Researcher: A proline flanked by two methionines marks a loop on our target, the lipocalin-like domain-containing protein from Phocaeicola coprophilus. The binder is a 71-residue minibinder.

Target sequence: MKLKNLFAMTTIALSLIACSSNEPSDPAMEAAKAVANNYEGTFKMYVMNNNVGESAMTVQIKDQKDGKVSLEIPETGSGSMVMSAFSLTDVLVTQNGENYTLSKADTSLVAGNTNLKIQDFTGTVSGSNAQFKMSVTPGSMPMAITCEFTTTQ

Starting binder: MSERQRELLERLLNVAGGDVEFVEDAASRVENGESIYDIMVYFSDLAKEKGIDVEKALDLILKLQGAVENN

Predicted starting complex, target first:
């Protein structure tokens, strides 16, 4: 095999498809597809700088097929700090080179029998690594829970 | 009862202005394993009603919860 330039090996097929395609090109759709996966890691919770829980878990990022993703966060913790599972929907994904930024405006949702207010969400995905943070206020809790998820290596 | 737990209870009594019933209520609910959510909602409301510094009381109750769980 004399050709090490992969560019030449794909030119004919890609050129023909690109020339005749009626499908819209949508970077948001491609970004959502690219980050959709299962991510194994640790979910940590803090209240007033006190660690109130850590859980090993798998967070699934699902492609919504509309240029957005959902984050499926399983039931967290054990003992004195447990939060019901929830889905954070309509998360925006922006590609920055090899990295993807996840963003979501402040929102409210129901997890089990509890309303959650979610604020200051940020996230990143790079390859098999994901990281996100948010402030979660369940019901009438007087302080927010600072939540951090990080994939394990 | 650990030395840490006793120390936290003494600090909580001071924050509560000597209100023994407040401190015993907190110790009981923490030892009974009530959720942090229920504890924070309940004691936020109770501390406000009694004129106890909410932030200081809740911080000590959270520390007591951690000490009990790590015992």
């Amino acid at each position: 095999m004399k050709l090490k330039n992969l560019f030449a090996m794909t030119t004919i097929a890609l050129s023909l498809i690109a020339c005749s395609s009626n499908e819209p090109s949508d970077p948001a759709m491609e970004a959502a597809k690219a980050v959709a996966n299962n991510y194994e890691g640790t979910f940590k919770m803090y209240v007033m700088n006190n660690n109130v829980g850590e859980s090993a878990m798998t967070v699934q990022i699902k492609d919504q097929k509309d240029g957005k993703v959902s984050l499926e966060i399983p039931e967290t913790g054990s003992g004195s700090m447990v939060m019901s599972a929830f889905s954070l929907t309509d998360v925006l994904v922006t590609q920055n080179g090899e990295n993807y930024t996840l963003s979501k405006a402040d929102t409210s949702l129901v997890a089990g029998n509890t309303n959650l207010k979610i604020q200051d969400f940020t996230g990143t995905v790079s390859g098999s690594n994901a990281q996100f943070k948010m402030s979660v206020t369940p019901g009438s809790m007087p302080m927010a829970i600072t939540c951090e998820f990080t994939t394990t290596q | 009862m650990s030395e840490r737990q006793r120390e936290l209870l003494e600090r909580l009594l001071n924050v509560a202005g000597g209100d023994v019933e407040f401190v015993e209520d907190a110790a009981s609910r923490v030892e009974n394993g009530e959720s942090i959510y229920d504890i924070m909602v309940y004691f936020s409301d109770l501390a406000k009603e009694k004129g106890i510094d909410v932030e200081k009381a809740l911080d000590l109750i959270l520390k007591l919860q951690g000490a009990v769980e790590n015992n």

How do they meet?

Modeller: The structures and outcomes here are all model predictions, untested by experiment. That proline is target Pro142, between Met141 and Met143. Binder helix 3 lies against this loop and also reaches target Val47, Val52, Ser80, Met81 and Pro138. Helix 4 meets target Val47, Met48, Asn50 and Ser80. Each variant is compared with its parent, the best design so far.

Researcher: Does the K56E variant hold the target more tightly?

Modeller: Seemingly yes, by prediction, so it becomes the parent. The substitution reverses a charge on helix 4, but neither side chain has a steady target contact. Binder Val41 gains contact with target Ser140 while binder Tyr37 leaves target Pro138, which does not clearly explain the improvement.

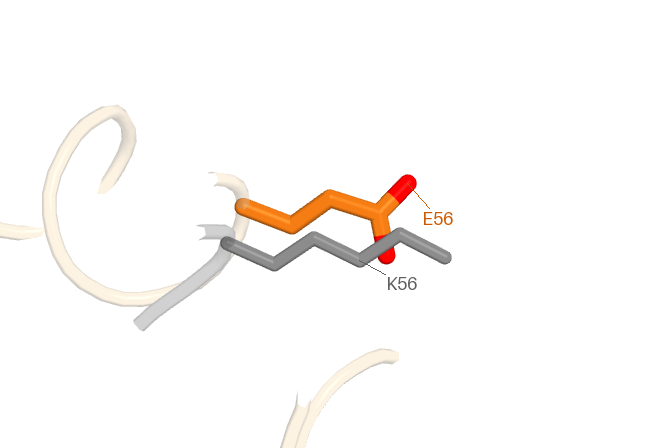
K56E, with no target residue near enough to draw; close-ups show the old side chain in gray, the new in orange and target residues in blue. Here and below, any dashes link polar atoms that lie close in one sampled model; a bond that most other predictions lack is treated as absent in the text.

Researcher: Can L62N out-bind the parent?

Modeller: No, it is predicted to fall far short. Leu62 on helix 4 rests against target Val47, and with asparagine the model cannot place the binder reliably. A polar amide is probably a poor partner for that nonpolar strand residue.

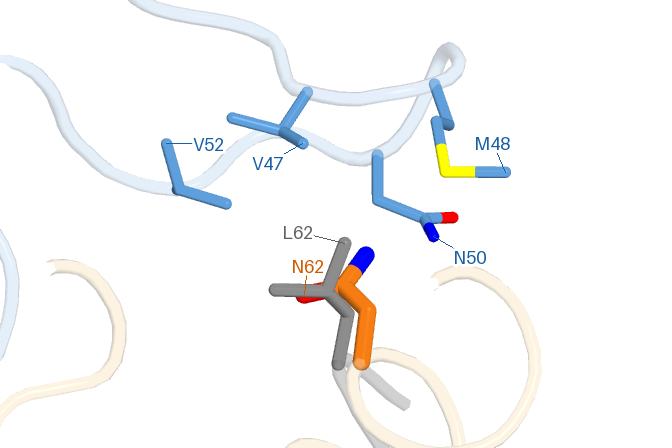
L62N with target Val47, Met48, Asn50 and Val52.

Researcher: What binding outcome is expected for E34D?

Modeller: Likely comparable, so the parent stays. This loop position only grazes target Ser80 with either acid, and shortening the side chain seems to matter little.

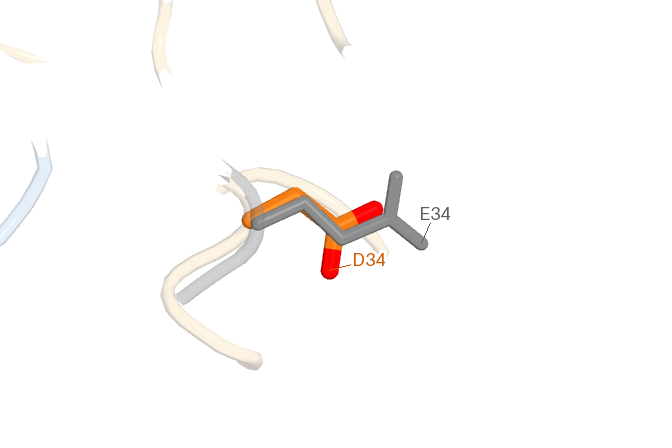
E34D, with no target residue near enough to draw.

Researcher: Is S44H tolerated without loss of affinity?

Modeller: Yes, and predicted affinity even improves, so His44 is carried forward. Both side chains meet target Pro142 from helix 3, but a flat imidazole may cover the proline ring better. Binder Tyr37 regains target Pro138, and binder Leu58 and Leu62 reach target Met48. Meanwhile binder Met40 loses target Val47, and binder Val41 loses target Ser140.

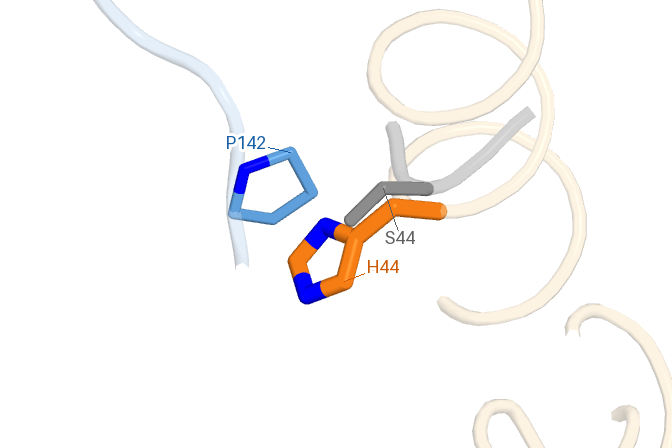
S44H with target Pro142.

Researcher: Does H44W grip more tightly?

Modeller: Seemingly not; its predicted grip loosens greatly. Tryptophan keeps target Pro142 and adds Met143, but its double ring may be too bulky to sit comfortably against this loop.

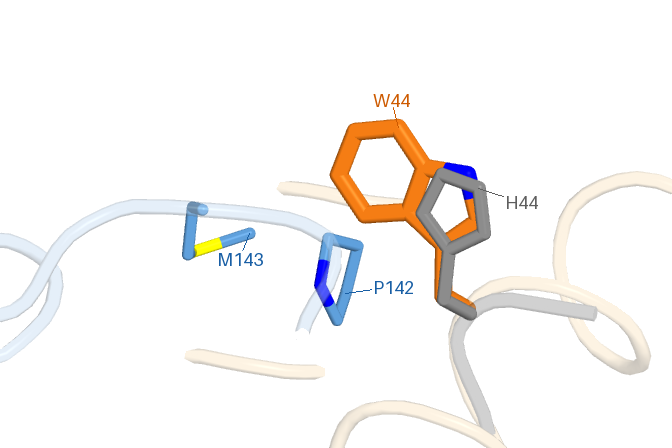
H44W with target Pro142 and Met143.

Researcher: Can V41Q beat the parent?

Modeller: No, its modelled binding is far weaker. Val41 on helix 3 skims target Ser140, Met141 and Pro142. Glutamine still skims Ser140 and Pro142, so the contacts say little about so large a drop.

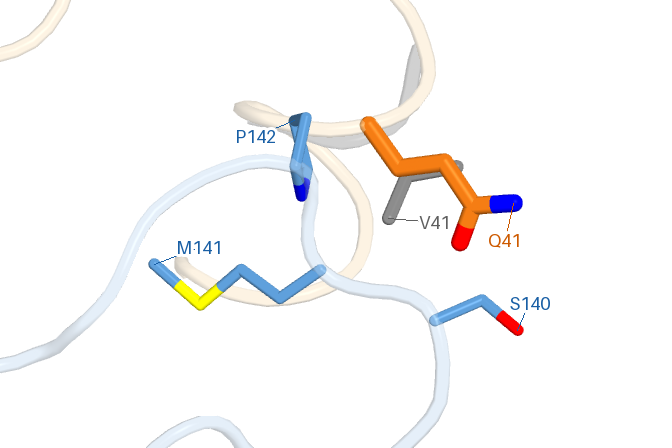
V41Q with target Ser140, Met141 and Pro142.

Researcher: What is the forecast for Q65F?

Modeller: Binding is likely improved, and Phe65 joins the parent. On helix 4, glutamine's hydrogen bond to target Ser80 gives way to a ring lying against that residue. Binder Glu69 also loses its hydrogen bonds to Ser80. Covering this loop may be worth more than exposed polar bonds, which compete with water.

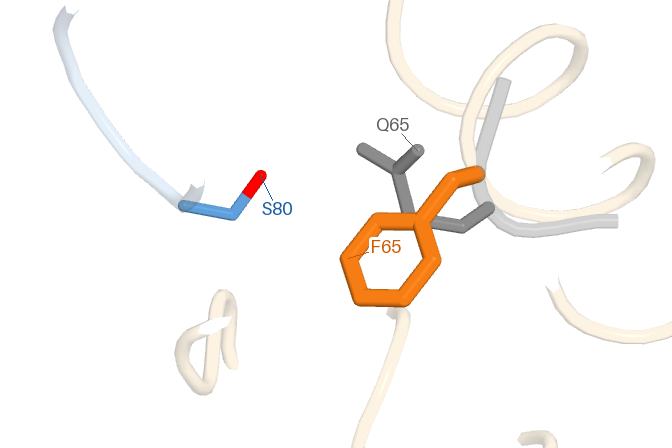
Q65F with target Ser80.

Researcher: Is L58M tolerated?

Modeller: No, much of the predicted affinity is lost. Leu58 on helix 4 touches target Met48. Methionine keeps that contact and adds target Met143, while binder Glu69 regains a bond to target Ser80. Those gains do not explain the loss, though leucine's branched shape may fit better.

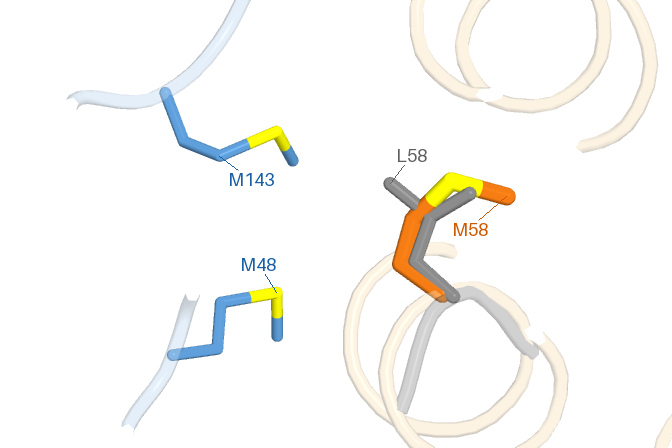
L58M with target Met48 and Met143.

Researcher: Does V41M tighten the hold?

Modeller: Seemingly not; the computed hold is far looser. Methionine presses on target Ser140 and Met141, which valine only brushes, and binder Ile36 loses its side-chain contact with target Ser80. The longer side chain may push helix 3 out of position.

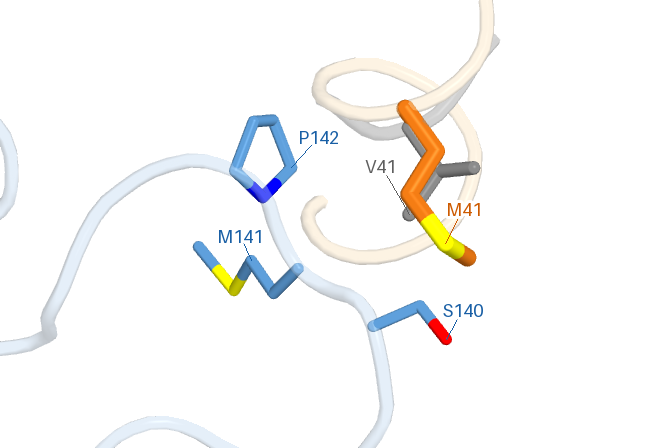
V41M with target Ser140, Met141 and Pro142.

Researcher: Can M40I out-bind the parent?

Modeller: No, it is predicted to fall short. Met40 on helix 3 lies along target Met141, Pro142 and Met143. Isoleucine keeps these and adds target Val47, so lost contacts are not the cause. A flexible, unbranched chain may follow the loop better.

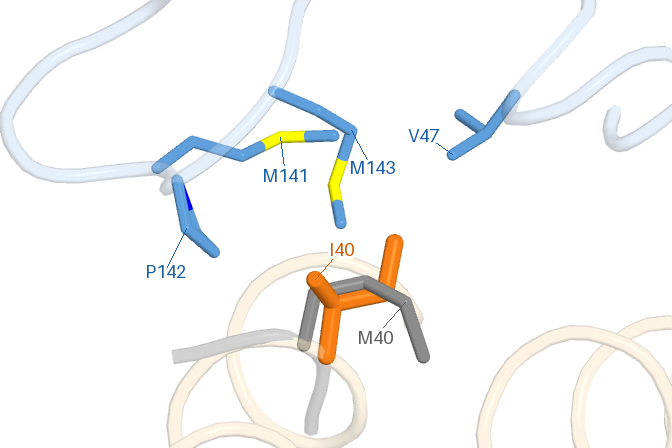
M40I with target Val47, Met141, Pro142 and Met143.

Researcher: What is expected of M40W?

Modeller: Binding is likely severely impaired. Methionine's fit along the target loop is replaced by no dependable arrangement, perhaps because a rigid indole has too little room.

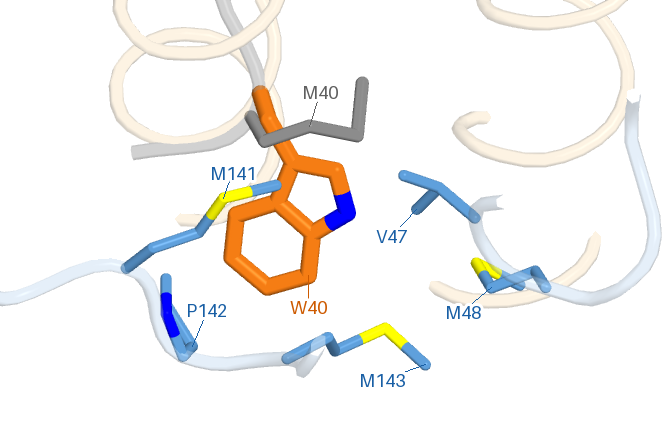
M40W with target Val47, Met48, Met141, Pro142 and Met143.

Researcher: Does H44L preserve affinity?

Modeller: No, predicted affinity drops sharply. Histidine sits against target Pro142, whereas leucine leaves the binder's placement uncertain. Taken with tryptophan, this suggests the position wants a modest, somewhat polar side chain.

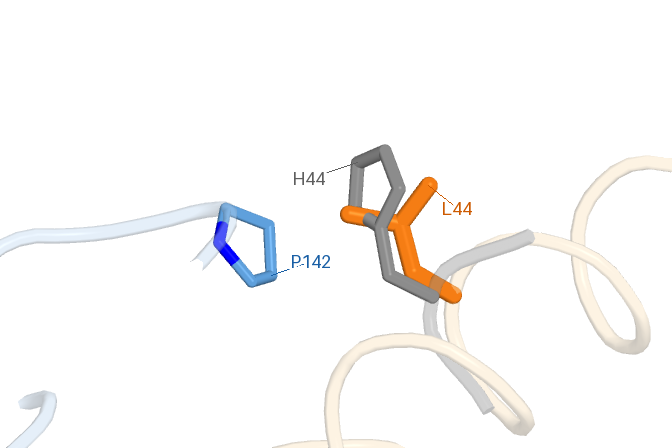
H44L with target Pro142.

Researcher: Does S35H hold on more tightly?

Modeller: Seemingly not; its predicted grip stays similar, and the parent is unchanged. Serine in this binder loop hardly reaches target Ser80. Histidine contacts target Ser80 and Met81 and hydrogen-bonds to the backbone of Val82. Binder Phe65 gains target Met81 and binder Glu69 bonds to target Ser80, but binder Ile36 loses its side-chain contact with that serine. The changes may offset one another.

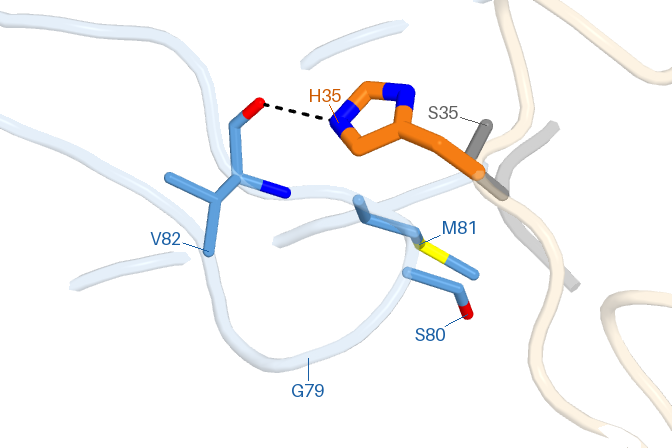
S35H with target Gly79, Ser80, Met81 and Val82.

Researcher: Can E34K outdo the parent?

Modeller: No, its modelled binding is weaker. Lysine, like glutamate, only grazes target Ser80. Binder Glu69 gains a bond to that serine, and binder Glu55 loses target Met48. Since aspartate is tolerated, negative charge may help here, although no direct contact shows why.

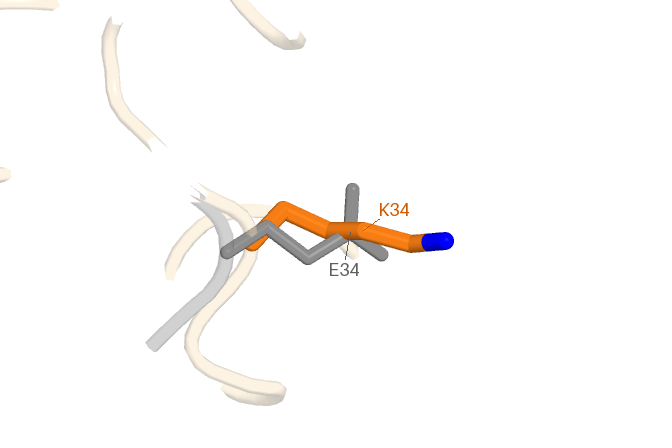
E34K, with no target residue near enough to draw.

Researcher: What is the outlook for M40L?

Modeller: Binding is likely impaired. Leucine keeps target Met143 but gives up Met141 and Pro142. As with isoleucine, a shorter, branched chain seems to match the loop less well.

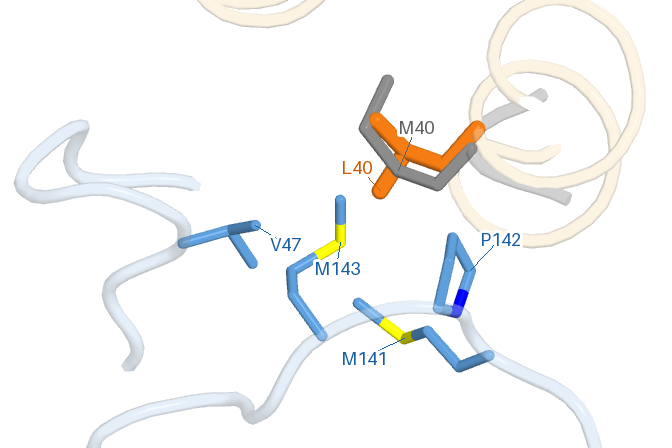
M40L with target Val47, Met141, Pro142 and Met143.

Researcher: Is K63N tolerated?

Modeller: No, the predicted loss of affinity is large. Both side chains hydrogen-bond from helix 4 to target Asn50, so the contacts leave this unexplained. Lysine's reach or charge may matter, and asparagine is also less suited to a helix.

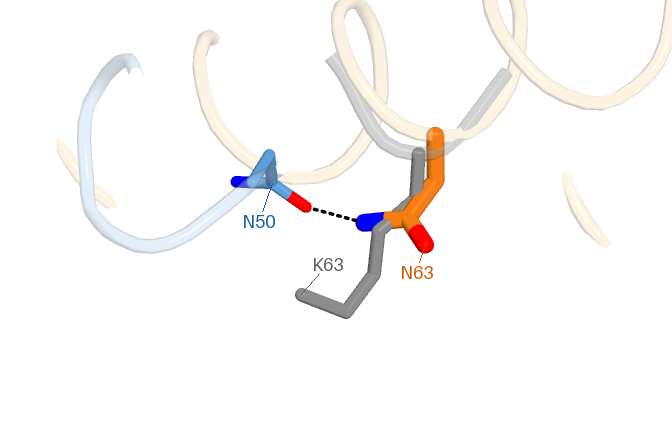
K63N with target Asn50.

Researcher: Does L58Y strengthen the grip?

Modeller: Seemingly not; the predicted grip is much looser. Leucine nestles against target Met48, but tyrosine yields no trustworthy bound structure. As methionine also fares badly, the space may not suit anything longer than leucine.

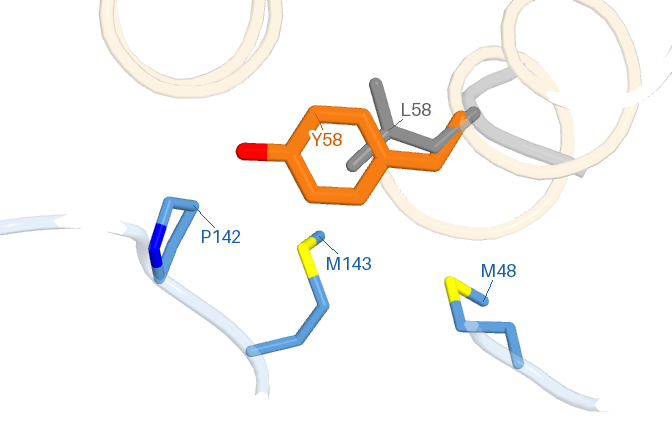
L58Y with target Met48, Pro142 and Met143.

Researcher: Can V41N out-bind the parent?

Modeller: No, it is computed to fall far short. Asparagine skims target Ser140, Met141 and Pro142 just as valine does, so contacts offer no explanation. Together with glutamine and methionine, it suggests this spot needs a side chain both small and nonpolar.

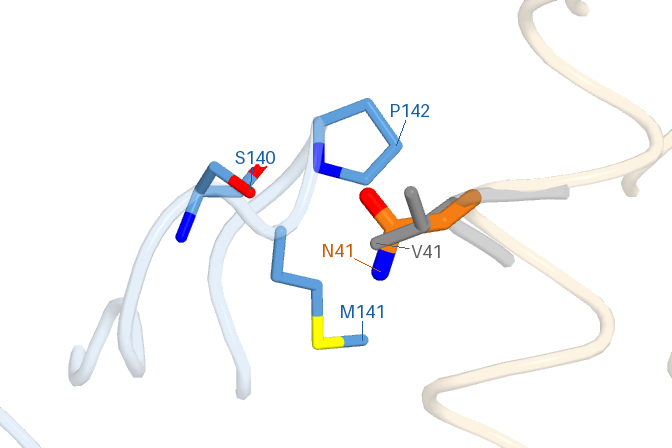
V41N with target Ser140, Met141 and Pro142.

Researcher: What binding outcome is expected for Y37P?

Modeller: Likely improved, so Pro37 is kept. Tyrosine contacts target Pro138 and Met141 and hydrogen-bonds to Ser140, including its backbone. Proline gives up those bonds but keeps both nonpolar contacts and adds target Met81, while binder Glu55 loses target Met48. Proline is often comfortable near the start of a helix, and here its compact ring may let helix 3 settle against the methionines.

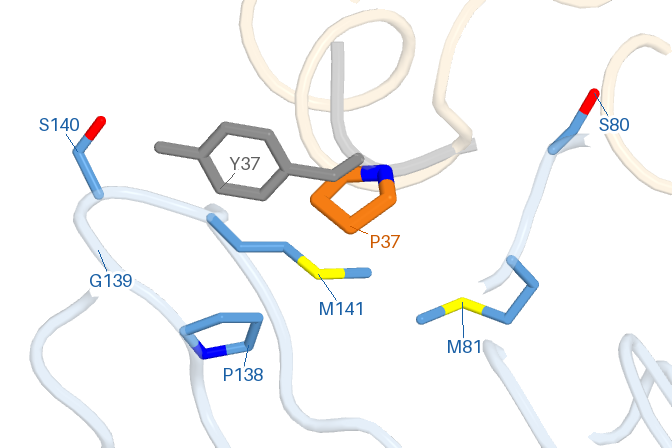
Y37P with target Ser80, Met81, Pro138, Gly139, Ser140 and Met141.

Researcher: Which design is best overall?

Modeller: The one carrying Y37P/S44H/K56E/Q65F. It is predicted to bind far better than the starting design, and its interface is modelled with confidence.

Final binder: MSERQRELLERLLNVAGGDVEFVEDAASRVENGESIPDIMVYFHDLAKEKGIDVEEALDLILKLFGAVENN

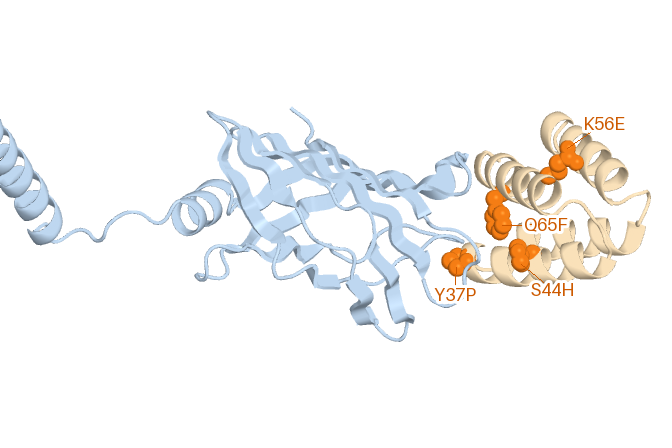
The whole final complex, with the target pale blue, the binder pale orange and side chains that differ from the start as orange spheres.

Researcher: What does this target want from a binder?

Modeller: The predictions favor closely fitted, mostly nonpolar cover for its methionines and prolines. On helix 3, that means compact Pro37 against target Met81, Pro138 and Met141, flexible Met40 along target Met141 to Met143, small Val41 beside that loop, and His44 on target Pro142. Binder Ile36 covers target Val52, Ser80 and Met81, and the backbone at binder Gly33, Glu34 and Ile36 hydrogen-bonds to target Ser80.

On helix 4, they favor Leu58 against target Met48, Leu62 against target Val47, Met48 and Asn50, and aromatic Phe65 over target Ser80. Binder Asp59 and Lys63 supply hydrogen bonds to target Asn50. Away from direct contact, glutamate is preferred to lysine at binder positions 34 and 56.

They disfavor bulky rings at binder positions 40, 44 and 58, and amides at 41, 62 and 63. Even swaps between nonpolar side chains at 40, 41 and 58 lower predicted affinity, as does leucine at 44, so shape appears to count for more than added contacts.